User: A tyrosine sits on a helix in the middle of this site, among both charged and nonpolar side chains. The target is a bacterial OriC-binding nucleoid-associated protein, and the binder is an antibody Fv. How do they meet?

Target: MTVQDYLLKFRKISSLESLEKLFDHLNYTLTDDSDIINMYRAADHRRAELISGGRLFDVGQVPKSVWHYVQ

Starting Fv: VH: QITLKESGPTLVKPTQTLTLTCTVSGFSLTSNDVHWIRQPPGKALEWLGVITRADKKVYNAAFMSRLTITKDNSKNQVVLTMNNMDPVDTATYYCARKWKFFGGLDYWGQGTLVTVSS VL: DIQMTQSPSSLSASVGDRVTITCKASQDVNDYVAWYQQKPGKAPKLLIYDATKLETGVPDRFSGSGYGTDFTFTISSLQPEDIATYFCQQLNKFPFTFGQGTKLEIK

In silico complex, binder last:
Amino acid sequence: MTVQDYLLKFRKISSLESLEKLFDHLNYTLTDDSDIINMYRAADHRRAELISGGRLFDVGQVPKSVWHYVQ
Amino acid sequence: QITLKESGPTLVKPTQTLTLTCTVSGFSLTSNDVHWIRQPPGKALEWLGVITRADKKVYNAAFMSRLTITKDNSKNQVVLTMNNMDPVDTATYYCARKWKFFGGLDYWGQGTLVTVSS
Amino acid sequence: DIQMTQSPSSLSASVGDRVTITCKASQDVNDYVAWYQQKPGKAPKLLIYDATKLETGVPDRFSGSGYGTDFTFTISSLQPEDIATYFCQQLNKFPFTFGQGTKLEIK
Repeated sequence: MTVQDYLLKFRKISSLESLEKLFDHLNYTLTDDSDIINMYRAADHRRAELISGGRLFDVGQVPKSVWHYVQ
Repeated sequence: QITLKESGPTLVKPTQTLTLTCTVSGFSLTSNDVHWIRQPPGKALEWLGVITRADKKVYNAAFMSRLTITKDNSKNQVVLTMNNMDPVDTATYYCARKWKFFGGLDYWGQGTLVTVSS
Repeated sequence: DIQMTQSPSSLSASVGDRVTITCKASQDVNDYVAWYQQKPGKAPKLLIYDATKLETGVPDRFSGSGYGTDFTFTISSLQPEDIATYFCQQLNKFPFTFGQGTKLEIK
């Protein structure tokens, strides 16, 4: 699955708590390197969206200033 | 104020186990990935492996049989263990962080030269 | 493993010259390529990430371009302090491999 595919899965979630549960499940179950990398990229992207009040960004378009607020 | 620092022995005999500790400051190991990279004198950088913020460990297959990466989030430490050292493993060893899944290792330790000889 | 083939291996140029270094990936790496500067006895310093994006505090004479397999790093006007070895790295697939480096010297 691509970064965009994982991002669409994470976009069904509206809270950081529910996001971290799905992330932890995928982190445990995924074994394919491409899936792991793409899932991690998408999870970070979605964390940035949620901390920005749910603002949506295209893949690769999260501003660096937003990343400073993601912990 | 973000720092990483490699520490451990600078001289190791062939067949011995190398243990290096990366001590980090200014960021959390629960939200950042730490990579290990080495550079033989005058040669290219070699990626060794990563331990992610969520404790996933991925090793370069070329080193996988003798490489272990662990961490202690509360001590701000990441530990590299490499078994069965050989003179070809002589290199400067670096730890570096990847802040979020940006593309790139944005902070590196100063590196520590490990010499493997009798 | 994805091989990053860097060209040239070494380069001599004059202050003020435009310098171009290339990396070719053996497989598609999207834009997940970083460029580093390494001065003698020092750790690498990140200059460019995601193929084109300038890291904070890096002078704008440095730039990167490319997508997929062919990547270019450019210094628009070489300065004396740019003497270093430059490396590319792909971050699309484990292991996150580096190019062999380009040693840049001033004439």

Model: The structures and binding effects here are all computed predictions, not experimental findings. Numbering runs sequentially along each chain.

That tyrosine, target Y40, lies against heavy-chain CDR-H2 and CDR-H3, with target D44 and R47 farther along the helix. CDR-H3 also reaches target W67 and H68, while the light chain meets target D33, I37 and R41.

User: Heavy-chain F102 rests against target W67. What is the predicted binding consequence of F102I?

Model: None. Isoleucine makes no steady target contact, which suggests the ring's contact is dispensable. The starting design remains the current lead.

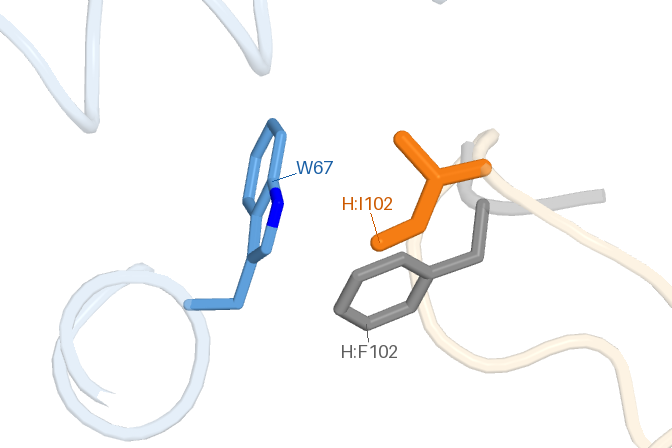
Heavy-chain F102I is shown with the old side chain in gray, the new one in orange and target W67 in blue. Throughout, dashed lines are the polar contacts of just the one model drawn; a bond that most other predictions lack is treated as absent in the text.

User: Heavy-chain R53 touches target Y40 and forms a salt bridge with D44, close to the target's positive R47. Does R53Y improve binding?

Model: Yes, it is predicted to. Tyrosine fits against target F23, Y40, D44 and R47, hydrogen-bonding to D44 and R47. It probably suits this mixed patch because its ring meets the aromatics and its hydroxyl engages the charged groups without repulsion. This candidate becomes the current lead.

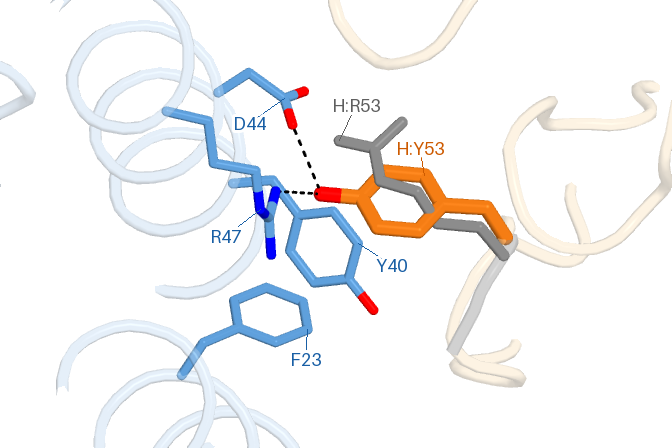
Heavy-chain R53Y is shown with target F23, Y40, D44 and R47.

User: Heavy-chain T52 touches target Y40 and hydrogen-bonds to it. What is the expected effect of T52L?

Model: Essentially no effect is expected. Leucine stays against target Y40, where its nonpolar bulk may offset the lost hydrogen bond. The current lead stands.

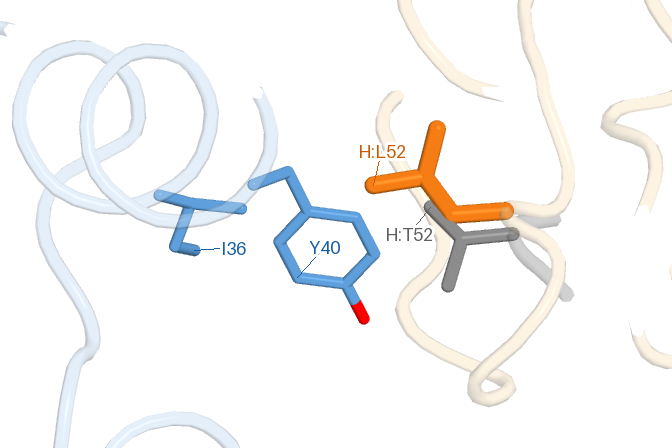
Heavy-chain T52L is shown with target I36 and Y40.

User: Heavy-chain K100 contacts target D44, V70 and Q71, hydrogen-bonds to the Q71 backbone and sits near R47. Does K100Q make a weaker binder?

Model: Not weaker, just equivalent in the predictions. Glutamine lies against target W67 instead, and relief from repulsion by target R47 may balance the lost contacts. The edit is not kept.

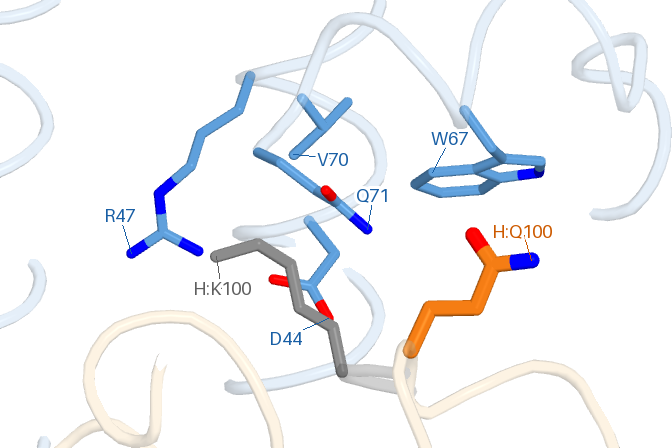
Heavy-chain K100Q is shown with target D44, R47, W67, V70 and Q71.

User: Heavy-chain Y53 spans target F23, Y40, D44 and R47, and heavy-chain W99 touches target V70. Is Y53D/W99P likely to hurt the interaction?

Model: Yes, it is predicted to hurt badly. Aspartate only grazes target Y40, and proline has no steady contact. A negative charge near target D44 may be unwelcome, and proline may distort CDR-H3, but their effects cannot be separated here. The current lead stays.

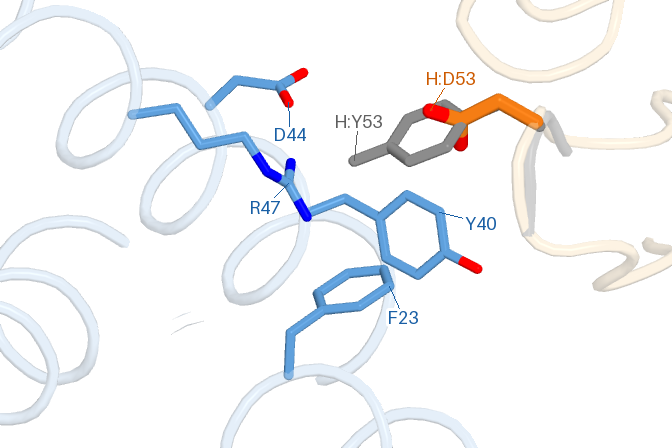
Heavy-chain Y53D is shown with target F23, Y40, D44 and R47.

User: Heavy-chain A54 touches target F23 and Y40, and its backbone hydrogen-bonds to N27. Heavy-chain K100 still meets target D44, V70 and Q71. Explain what A54G/K100Q does to binding.

Model: It leaves predicted binding about unchanged. Glycine keeps only the backbone bond to target N27, and glutamine touches target D44. Neither original side chain seems essential, and neither edit is carried forward.

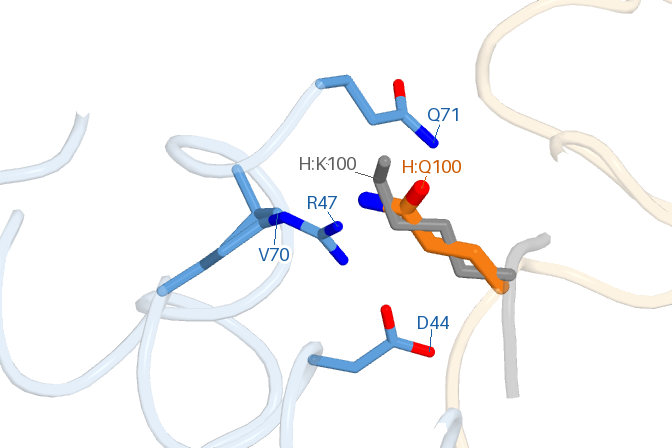
Heavy-chain K100Q is shown with target D44, R47, V70 and Q71.

User: Heavy-chain F101 lies across target I37, Y40 and R41, with its backbone bonded to D44, while heavy-chain A54 meets target F23, Y40 and N27. What binding change is predicted for A54S/F101G?

Model: None. Serine preserves alanine's contacts, and glycine retains just the backbone bond to target D44. The phenyl ring may contribute less than its contacts suggest, unless serine compensates. The current lead is unchanged.

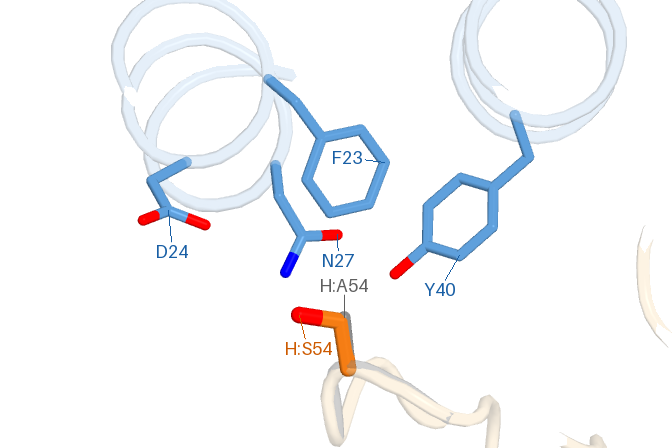
Heavy-chain A54S is shown with target F23, D24, N27 and Y40.

User: Heavy-chain T52 hydrogen-bonds to target Y40, and heavy-chain F101 covers target I37, Y40 and R41. Does T52L/F101G improve binding?

Model: Yes, according to the predictions. Leucine sits against target Y40, glycine only brushes target D44 and W67, and heavy-chain V58 now reaches target D33. Each edit appears in an earlier neutral candidate, so neither earns the credit alone. Perhaps removing one bulky neighbour of target Y40 lets another settle in. This pair joins heavy-chain R53Y in the current lead.

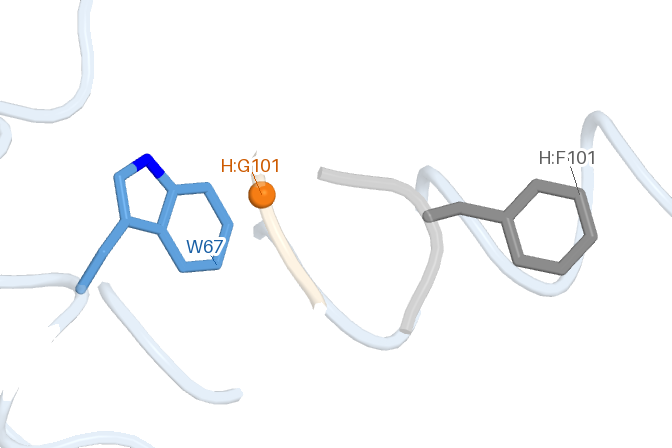
Heavy-chain F101G is shown with target W67, the old binder laid onto the new pose.

User: Heavy-chain L52 touches target Y40. Heavy-chain K56 runs along target N27, I36 and Y40, hydrogen-bonding to the N27 and L30 backbones. What is the expected effect of L52V/K56F?

Model: It is expected to diminish binding greatly. Valine still meets target Y40, but phenylalanine touches only target I36. Its ring cannot donate lysine's hydrogen bonds to backbone carbonyls, a plausible cause, though the shorter valine may share the blame. Neither edit is kept.

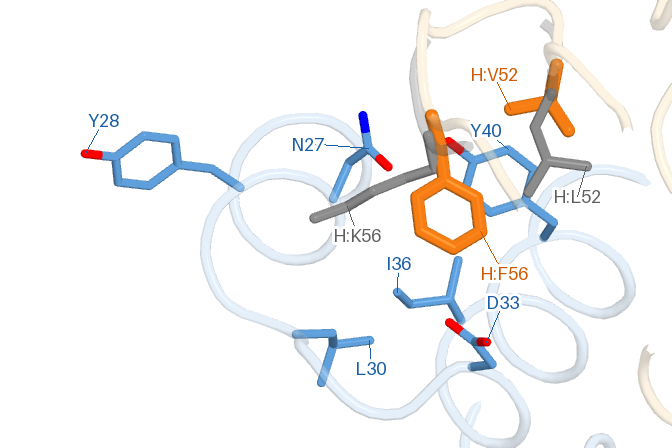
Heavy-chain L52V/K56F is shown with target N27, Y28, L30, D33, I36 and Y40.

User: Heavy-chain V34, in CDR-H1, has no steady target contact. Does V34I weaken binding?

Model: No, modelled binding is equivalent. Isoleucine makes no lasting contact either, so this conservative change probably goes unfelt at the interface. The current lead stands.

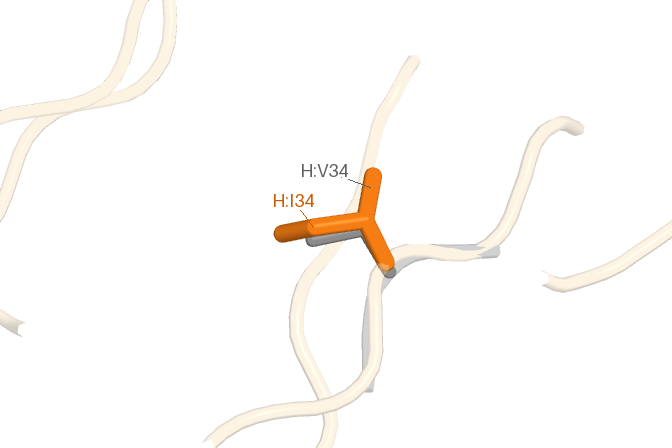
Heavy-chain V34I is shown with no target residue close enough to draw.

User: Light-chain Y32, in CDR-L1, leans on target R41. Is Y32Q likely to hurt the interaction?

Model: No, it is predicted to stay about the same. Glutamine scarcely reaches target R41, suggesting that a ring is optional here. The edit is not carried forward.

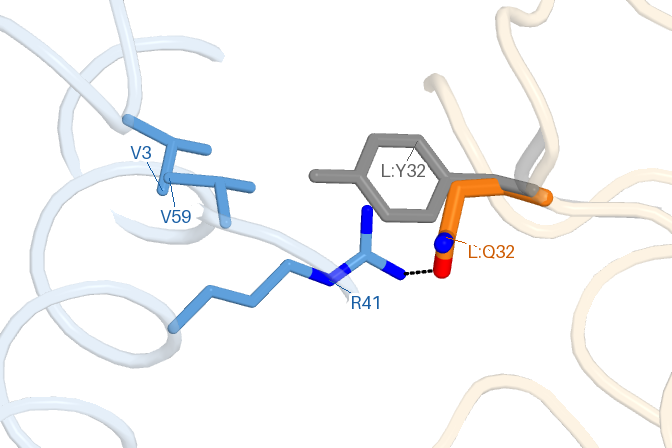
Light-chain Y32Q is shown with target V3, R41 and V59.

User: In the current lead, heavy-chain F102 rests against target K64. Explain what F102I does to binding here.

Model: It enhances predicted binding. Isoleucine keeps the contact with target K64. Heavy-chain K100 gains a salt bridge to target D44 and contact with W67, and the light-chain N92 backbone hydrogen-bonds to target R41. Since the same edit is neutral in the starting design, the benefit probably depends on its surroundings, perhaps a loop freed to shift by heavy-chain G101. This becomes the current lead.

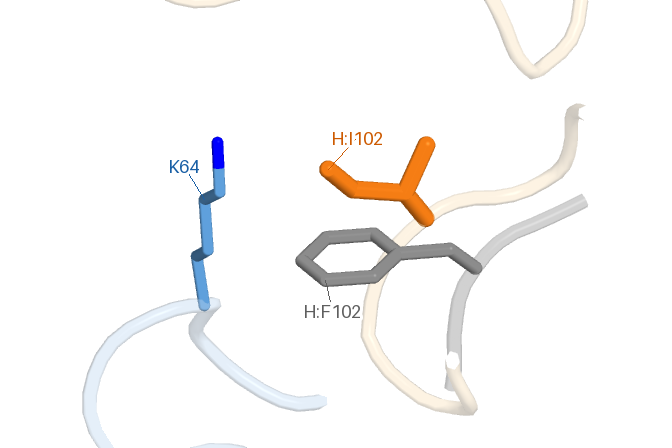
Heavy-chain F102I is shown with target K64.

User: Heavy-chain Y53 still meets target F23 and Y40 and hydrogen-bonds to D44 and R47. Briefly, what is the predicted consequence of Y53L?

Model: A steep decline. Leucine keeps the aromatic neighbours, and its backbone bonds to target N27 and Y40, but the links to target D44 and R47 vanish. Heavy-chain A54 also loses its contacts. Nonpolar bulk alone appears insufficient, and the tyrosine stays.

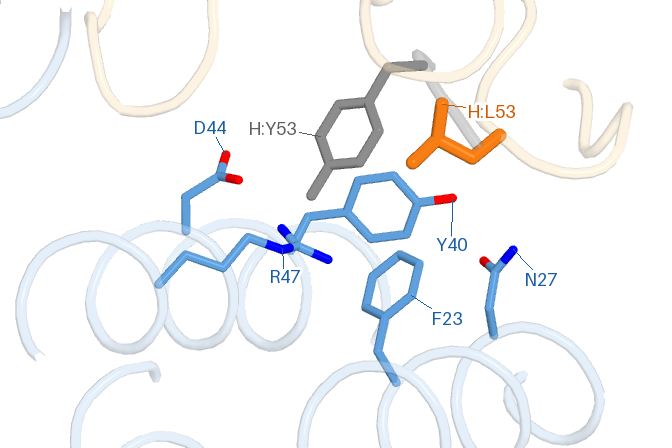
Heavy-chain Y53L is shown with target F23, N27, Y40, D44 and R47.

User: Heavy-chain Y53 holds that same patch, and heavy-chain W99 now lies against target W67 and H68. Does Y53M/W99H improve binding?

Model: No, it makes predicted binding far worse. Methionine touches only target Y40, histidine skims target W67 and V70, and heavy-chain K100 loses its salt bridge. Losing tyrosine could be enough, judging by the leucine candidate, but histidine's share is unknown. The current lead stays.

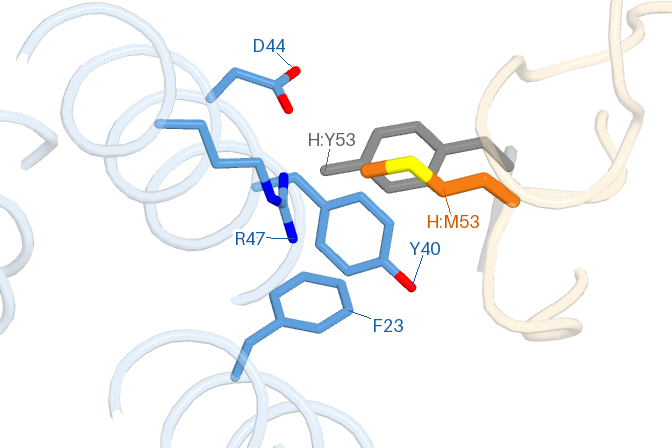
Heavy-chain Y53M is shown with target F23, Y40, D44 and R47.

User: Light-chain N92, in CDR-L3, hydrogen-bonds through its backbone to target R41. What is the expected effect of N92Y?

Model: No appreciable effect is expected. Tyrosine keeps the bond, presumably because it does not involve the side chain. The edit is not kept.

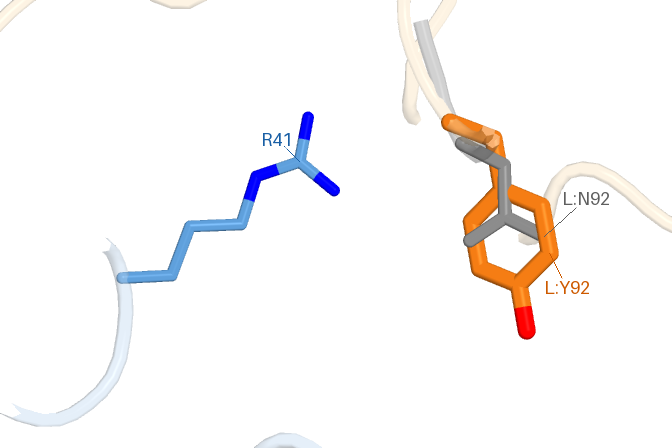
Light-chain N92Y is shown with target R41.

User: Which candidate ranks best overall?

Model: The one carrying heavy-chain T52L/R53Y/F101G/F102I. It ranks far above the start in predicted binding, and its interface is modelled with confidence.

Its sequence: VH: QITLKESGPTLVKPTQTLTLTCTVSGFSLTSNDVHWIRQPPGKALEWLGVILYADKKVYNAAFMSRLTITKDNSKNQVVLTMNNMDPVDTATYYCARKWKGIGGLDYWGQGTLVTVSS VL: DIQMTQSPSSLSASVGDRVTITCKASQDVNDYVAWYQQKPGKAPKLLIYDATKLETGVPDRFSGSGYGTDFTFTISSLQPEDIATYFCQQLNKFPFTFGQGTKLEIK

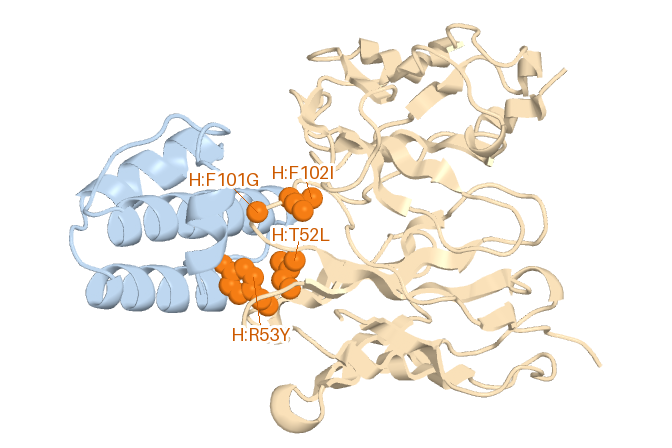
The whole final complex is shown with the target in pale blue, the binder in pale orange and side chains that differ from the start as orange spheres.

User: What does this target want from a binder?

Model: The predictions most clearly favor heavy-chain Y53, with a ring for target F23 and Y40 and a hydroxyl for target D44 and R47. They also appear to favor a hydrogen-bond donor like heavy-chain K56 for the target's N27 and L30 backbones, although that evidence comes from a paired edit.

Heavy-chain L52 against target Y40 is favored together with the tiny heavy-chain G101, and in that setting the branched heavy-chain I102 beats phenylalanine. The light chain covers target I37 with its F94 and F96 rings, which are untested, and holds target R41 with backbone bonds. Heavy-chain A54 and K100 and light-chain Y32 and N92 tolerate the edits tried.

The predictions argue against trading heavy-chain Y53 for a charged or purely nonpolar side chain. Less certainly, because they appear only in pairs, they disfavor heavy-chain L52V/K56F and replacing heavy-chain W99 with proline or histidine.